# A nanobody against a Shewanella secretion chaperone

A tryptophan sits amid the helical site on this target, a type III secretion system chaperone from Shewanella, with greasy side chains and charged residues around it.

Target: MYNVKQIDMMFSELGALIDAESIIRFDDHHWKIVFVEGQVVDIIHTLDSHKLTLESAMSPRMPIKLEAFYTMLLEYNYCWRDTGGIRIAIHNDNIIQLFDLFTQDLNVNVLVDVLKRFVERLSVWRTILNEFY

Starting nanobody: QVQLVESGGGLVQAGGSLRLSCAASGSISRTLLAGWYRQAPGKQRELVATITSGGITIYADSVKGRFTISRDNAKNTVYLQMNSLKPEDTAVYYCRHIILNRGRFVAYWGQGTQVTVSS

Modelled complex:
Amino acid sequence: MYNVKQIDMMFSELGALIDAESIIRFDDHHWKIVFVEGQVVDIIHTLDSHKLTLESAMSPRMPIKLEAFYTMLLEYNYCWRDTGGIRIAIHNDNIIQLFDLFTQDLNVNVLVDVLKRFVERLSVWRTILNEFY
Amino acid sequence: QVQLVESGGGLVQAGGSLRLSCAASGSISRTLLAGWYRQAPGKQRELVATITSGGITIYADSVKGRFTISRDNAKNTVYLQMNSLKPEDTAVYYCRHIILNRGRFVAYWGQGTQVTVSS
């Protein structure tokens, strides 16, 4: 299991491995990555659950065709075998992409791979969302 | 990889009908969303109709009651039945499949098929 020091070291290595405009450390449990292409990912370390949670808001505004869009989100989340564990939630009128990464067997290369997939998935969702306005 | 094959476009008189087809082939686990978009000269691409894997449909207001989207899951094919066609429906029609396949989530677009409605 990774402690706070090991997680901090991993984030210090991360900047050389990804196209980040910035990596901001808020405290021992929360980092924010701003990618050069504009994507923003929050990463939250939950010690009790031994995981990092990746979180990103899909868009600053909600689509108009909500019933069809929400139904599609639920269908997507049901397909856990194919999503790779990247899921979508709604909180305070925001559509949020989420992923949990357990700290057992974690290293910086795993985090880089997960971040790449997370950002790619977010980009597809944003394309879909923009067409529902 | 996935390939989309569109068919059914062409020239038709106002009031006529056309049926567009878009077949997806290749390594496909699930089509989450399939739809038809169109782009007329000088205009932005717009959603015409969409259908989810569960059969929920959405139509643009301009085509409601005239167009019907459907899908054949066994053939990985989406259809657009276009009835009571108007000159305003003249555009290039693009199909799009959003495919989820073992950790990949990718939007595939067709090359487009021309629909021309003469008055």

All structures and outcomes here were computed, and none was confirmed by experiment. Numbering runs sequentially along each chain, not by an antibody scheme. Each step swapped nanobody residues in the incumbent, the best design so far.

## Around the target's Met72

The first step was Leu33Val/Thr52Ala. In CDR1, Leu33 lay against the target's Met72 and Phe132, while Thr52 in CDR2 grazed Met72 and Glu75. Once the pair was introduced, the predicted interaction weakened, and the starting design stayed. Val33 touched the target's Ile128 instead, Ala52 met Met72, and Gly54 lost its backbone hydrogen bond to Glu75. Shrinking both side chains may have shifted the loops.

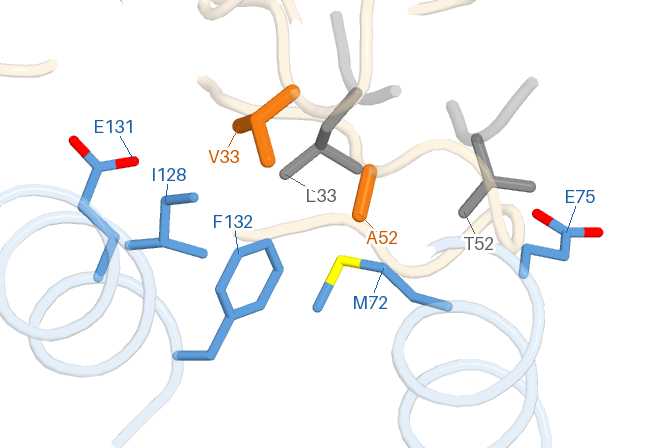
Leu33Val/Thr52Ala near Met72, Ile128 and Phe132, with old side chains gray, new ones orange and target residues blue. Only one of the repeated predictions is pictured each time, with dashes for its possible hydrogen bonds; the discussion ignores those that don't recur across predictions.

## The CDR3 flanks and the CDR2 edge

Gly103Phe/Ala107Ile changed CDR3, where Gly103 made backbone hydrogen bonds to the target's Asp82 and Arg121, and Ala107 had no lasting contact. The swaps yielded a tighter predicted binder, which became the incumbent. Phe103 kept both bonds and rested on the target's Gly84, while Ile107 reached Val124 and Thr127. Added nonpolar coverage probably helped, though neither swap could be credited alone.

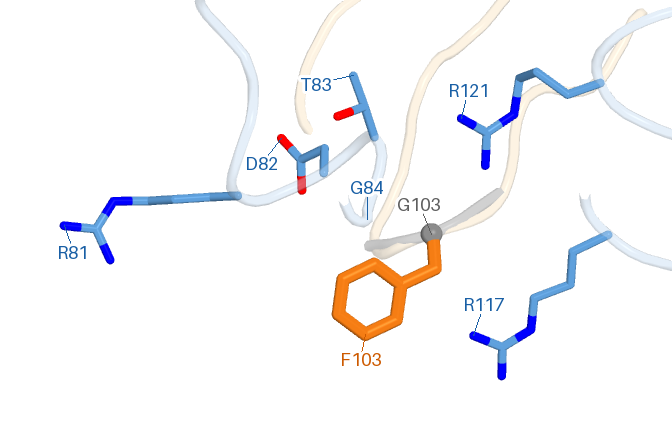
Gly103Phe beside the target's Asp82, Gly84 and Arg121.

Ile58Met replaced a CDR2 residue that leaned on the target's Phe132. Incorporating it left expected affinity about the same, and it was not kept. Methionine held Phe132 and also reached Lys65, suggesting that either greasy side chain could serve here.

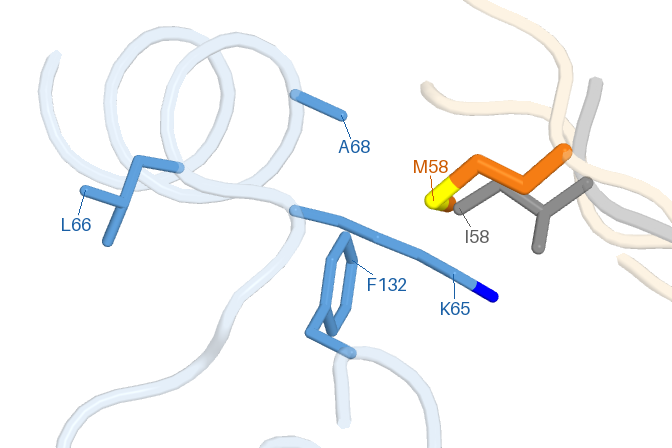
Ile58Met near the target's Lys65 and Phe132.

## From the Asp82 loop to Trp125

In Ser29Tyr/Ile98Met, Ser29 of CDR1 had only brushed the target's Asp82, and Ile98 of CDR3 had packed against Ile128. What the pair produced was weaker modelled binding, so it was dropped. Both new residues made much the same contacts, but Leu32 left the target's Trp125 and Leu100 left Thr83. The cost may have come from disturbing these neighbours.

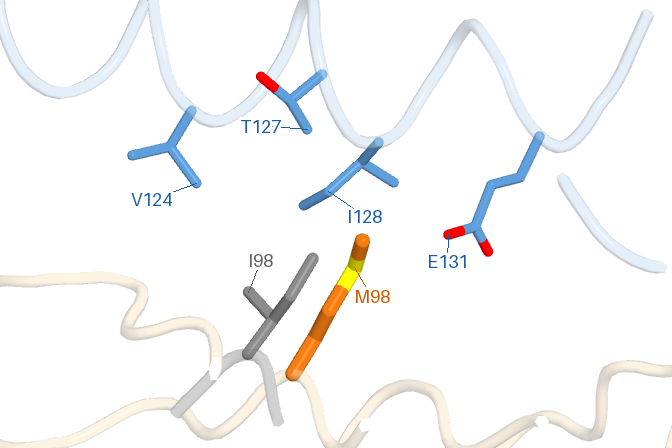
Ile98Met beside the target's Ile128.

Next came Leu100Asp/Phe103Leu. Leu100 nestled against the target's Tyr76, Asp82 and Thr83, and Phe103 covered Gly84 while bonding to Asp82 and Arg121. With these swaps the computed interaction weakened, and the incumbent stood. Asp100 gained a hydrogen bond to Tyr76 and a salt bridge to Arg121, but Leu103 lost its hold. New polar bonds need not repay the cost of stripping water from a charge, which may have mattered here.

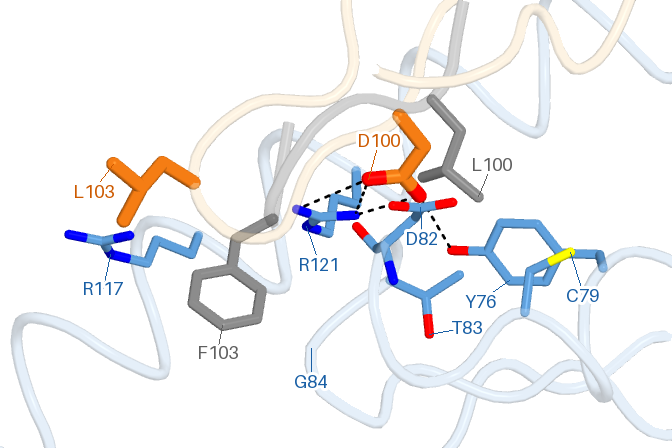
Leu100Asp/Phe103Leu among the target's Tyr76, Asp82, Thr83 and Arg121.

Phe105Leu altered a CDR3 residue contacting the target's Tyr76, Arg121, Val124, Trp125 and Ile128. This single swap gave a tighter binder in the prediction and was carried forward. Leucine retained only Arg121, Val124 and Trp125. It probably fitted the space more comfortably than the ring had, despite touching less.

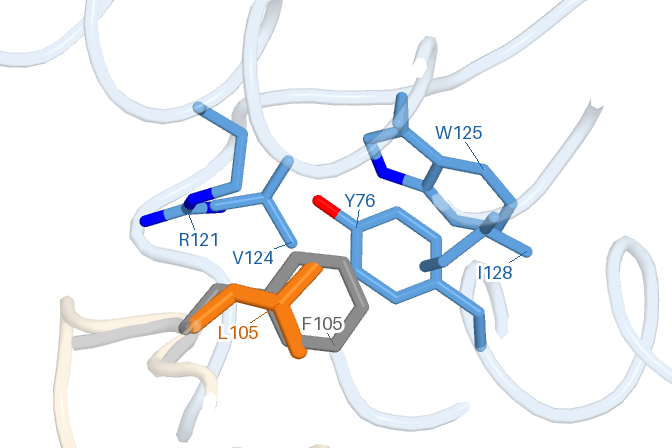
Phe105Leu facing the target's Arg121, Val124 and Trp125.

Ile98Leu/Leu105Trp changed Ile98, on the target's Ile128, and Leu105, on Arg121, Val124 and Trp125. Incorporating both sharply reduced predicted affinity, and they were discarded. Leu98 still met Ile128 and Trp105 added Tyr76, but Leu32 lost the target's Trp125 and Arg104 lost its salt bridge to Glu120. Crowding by the bulky indole was plausible, though Leu98 may have contributed.

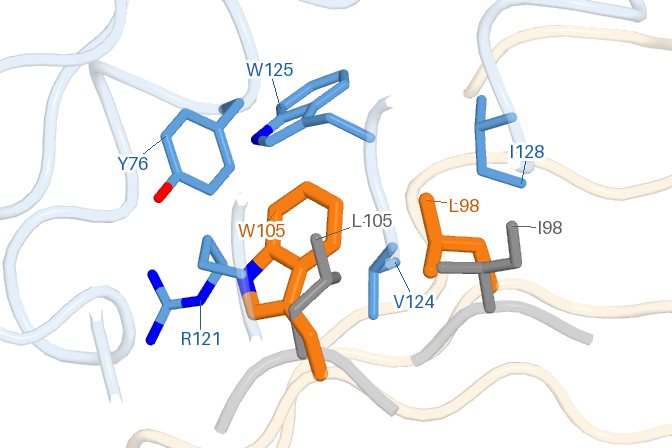
Ile98Leu/Leu105Trp near the target's Tyr76, Trp125 and Ile128.

## The Met72 and Glu75 helix

Leu33Thr replaced a side chain now resting on the target's Met72, Ile128 and Phe132. The result was essentially unaltered modelled binding, and leucine stayed. Threonine merely skimmed Met72 and Glu131, so leucine's packing seemed dispensable. That cast some suspicion on Thr52Ala for the earlier loss, although valine was never tested alone.

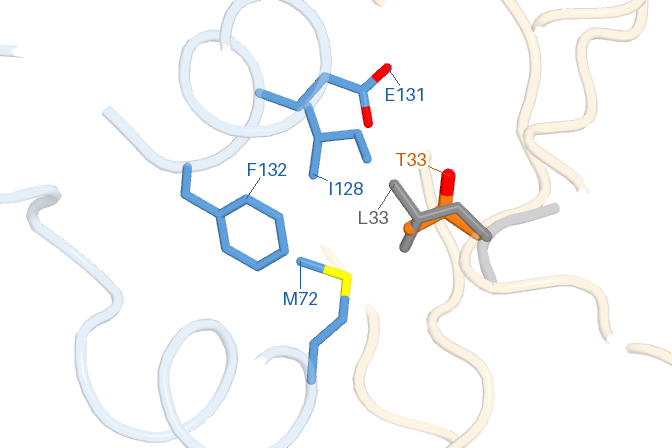
Leu33Thr near the target's Met72, Ile128 and Phe132.

Thr52Ile/Gly54Ser followed in CDR2, where Thr52 touched the target's Phe132 and Gly54 hardly reached Glu75. Once both were in place, the predicted interaction strengthened, making this the incumbent. Ile52 settled onto the target's Ala68, Thr71 and Met72, and the backbone of Ser54 hydrogen-bonded to Glu75. Fuller packing, a steadier loop or both could have been responsible.

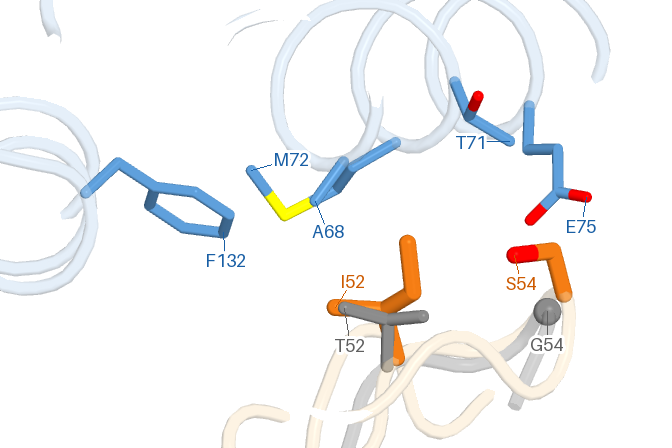
Thr52Ile/Gly54Ser along the target's Ala68, Thr71, Met72 and Glu75.

## The charged rim and the Trp125 patch

Arg30His/Arg104Asp removed two arginines, one lying on the target's Cys79 and the other paired with Glu120. It yielded a binder predicted to be about equal to the incumbent, and was not adopted. His30 kept Cys79, whereas Asp104 made only glancing contacts. The lost salt bridge apparently counted for little, as is common where water competes.

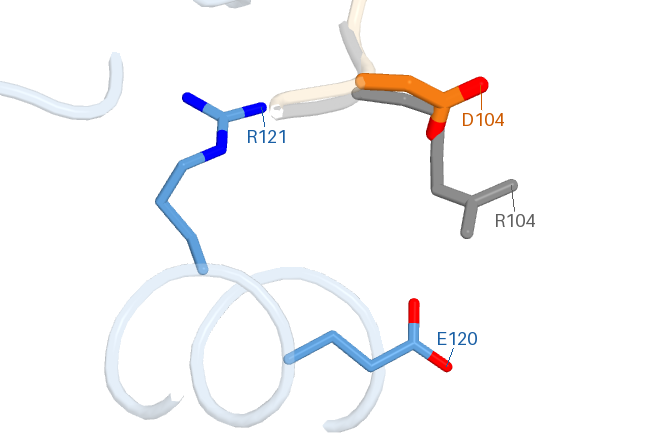
Arg104Asp near the target's Glu120 and Arg121.

In Ser53Pro/Leu105Ile, Ser53 had hydrogen-bonded to the target's Glu75, and Leu105 had sat on Arg121, Val124 and Trp125. Incorporating the pair lowered expected affinity, so the incumbent remained. Proline lost the bond. Ile105 kept its partners, but Leu32 slipped off the target's Met72 and Trp125, and Ile107 off Val124. Either proline's rigidity or isoleucine's branching near the backbone could have upset the fit.

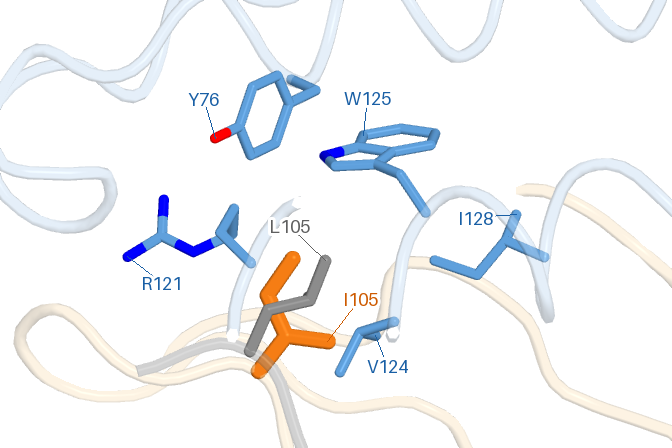
Leu105Ile against the target's Arg121, Val124 and Trp125.

Ser53Ala removed only the hydroxyl from that same partner of the target's Glu75. What it produced was practically unchanged computed binding, and serine was retained. Alanine made no hydrogen bond, so losing that bond was unlikely to explain the previous step.

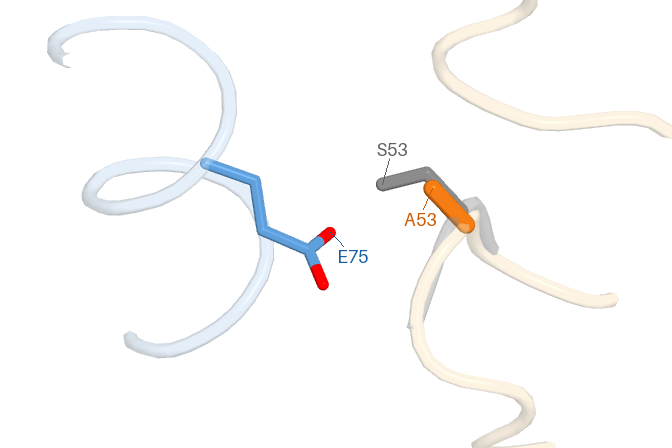
Ser53Ala beside the target's Glu75.

## The loops at the edges of the site

Phe103Lys/Ile107His replaced Phe103, at the target's Asp82, Gly84 and Arg121, and Ile107, on Val124 and Thr127. With both introduced, the predicted interaction weakened greatly, and the pair was rejected. The new residues kept those contacts, though Leu32 lost the target's Tyr76 and Leu33 lost Phe132. Lysine's charge near Arg121, or histidine's polarity against Val124, may have been costly.

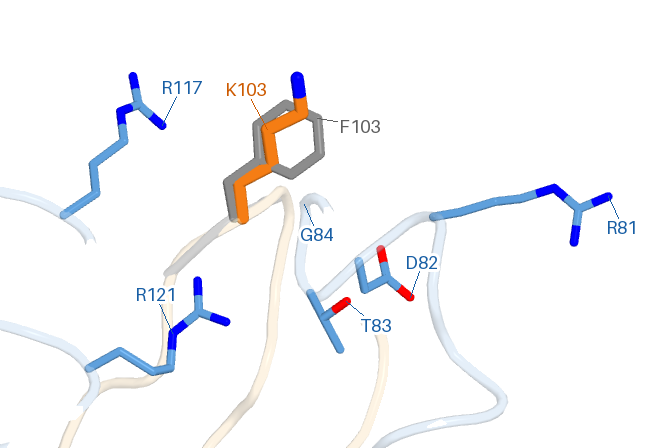
Phe103Lys by the target's Asp82, Gly84 and Arg121.

Ser54Gly/Arg102Trp changed Ser54, whose backbone bonded to the target's Glu75, and Arg102, which scarcely met Asp82. It gave a looser binder in the model and was set aside. Gly54 lost the bond, and Trp102 found no firm contact. Glycine may have loosened CDR2, but tryptophan could not be excluded as the cause.

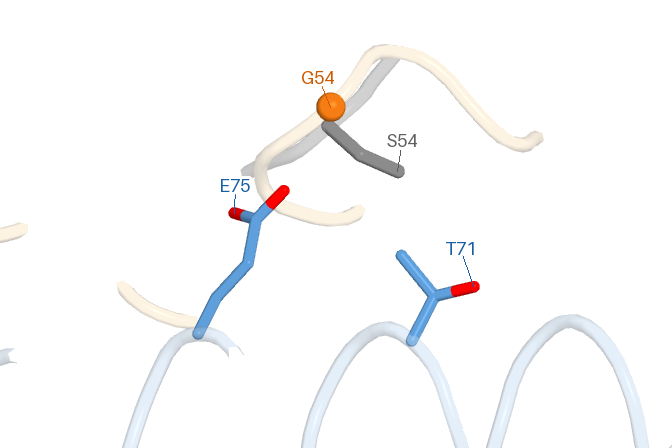
Ser54Gly near the target's Thr71 and Glu75.

In Arg102Tyr/Ile107Asn, Arg102 had again only grazed the target's Asp82, while Ile107 had covered Val124 and Thr127. Incorporating these swaps reduced predicted affinity, leaving the incumbent in place. Tyr102 stayed marginal, Asn107 traded packing for a hydrogen bond to Thr127, and Leu33 shifted from its nonpolar partners to the target's Glu131. Together with the histidine result, this suggested a nonpolar preference at 107, though no swap there stood alone.

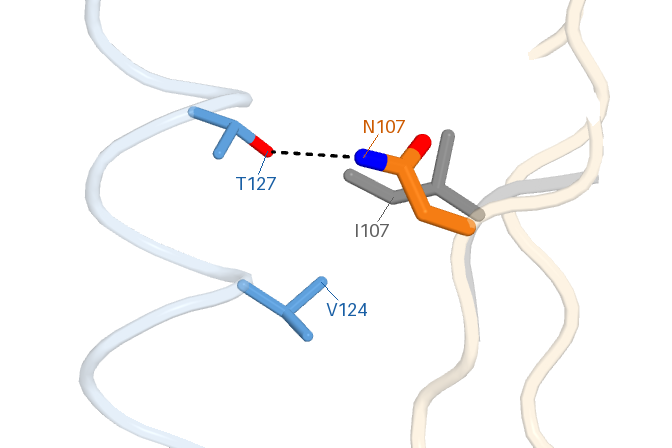
Ile107Asn beside the target's Val124 and Thr127.

## The whole interface

The best design carried Thr52Ile/Gly54Ser/Gly103Phe/Phe105Leu/Ala107Ile. It was predicted to bind far better than the starting nanobody, with a confidently modelled interface.

Final nanobody: QVQLVESGGGLVQAGGSLRLSCAASGSISRTLLAGWYRQAPGKQRELVATIISSGITIYADSVKGRFTISRDNAKNTVYLQMNSLKPEDTAVYYCRHIILNRFRLVIYWGQGTQVTVSS

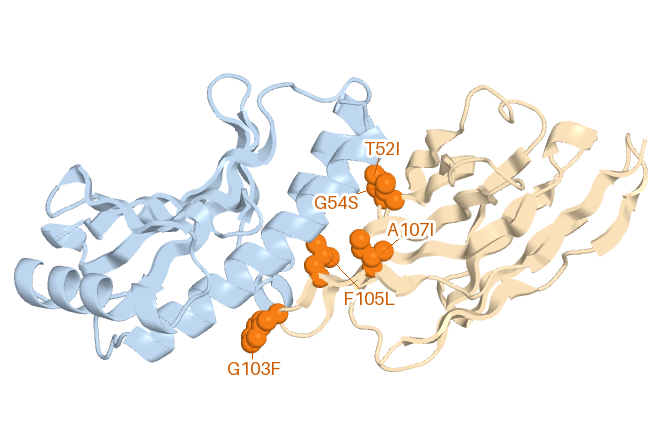
The final complex, with the target pale blue, the nanobody pale orange and side chains that differ from the start as orange spheres.

The predictions favor nonpolar coverage of this target's helices. The clearest preference is leucine over phenylalanine at binder position 105, against Val124 and Trp125. Paired swaps also support Ile107 on Val124 and Thr127, Phe103 over Gly84, and Ile52 on Met72 with Ser54 beside Glu75.

Binder residues Leu32, Ile98 and Leu100 supply further packing, while Tyr37 and Arg96 offer polar partners to the target's Glu131, although Leu32, Tyr37 and Arg96 were never varied. Positions 30, 33, 53, 58 and 104 each tolerated a substitution.

With the caution that paired swaps share responsibility, the predictions argue against large rings or isoleucine at 105, proline at 53, aromatics at 102, polar or charged side chains at 100, 103 and 107, and swaps that pull Leu32 away from the target's Trp125.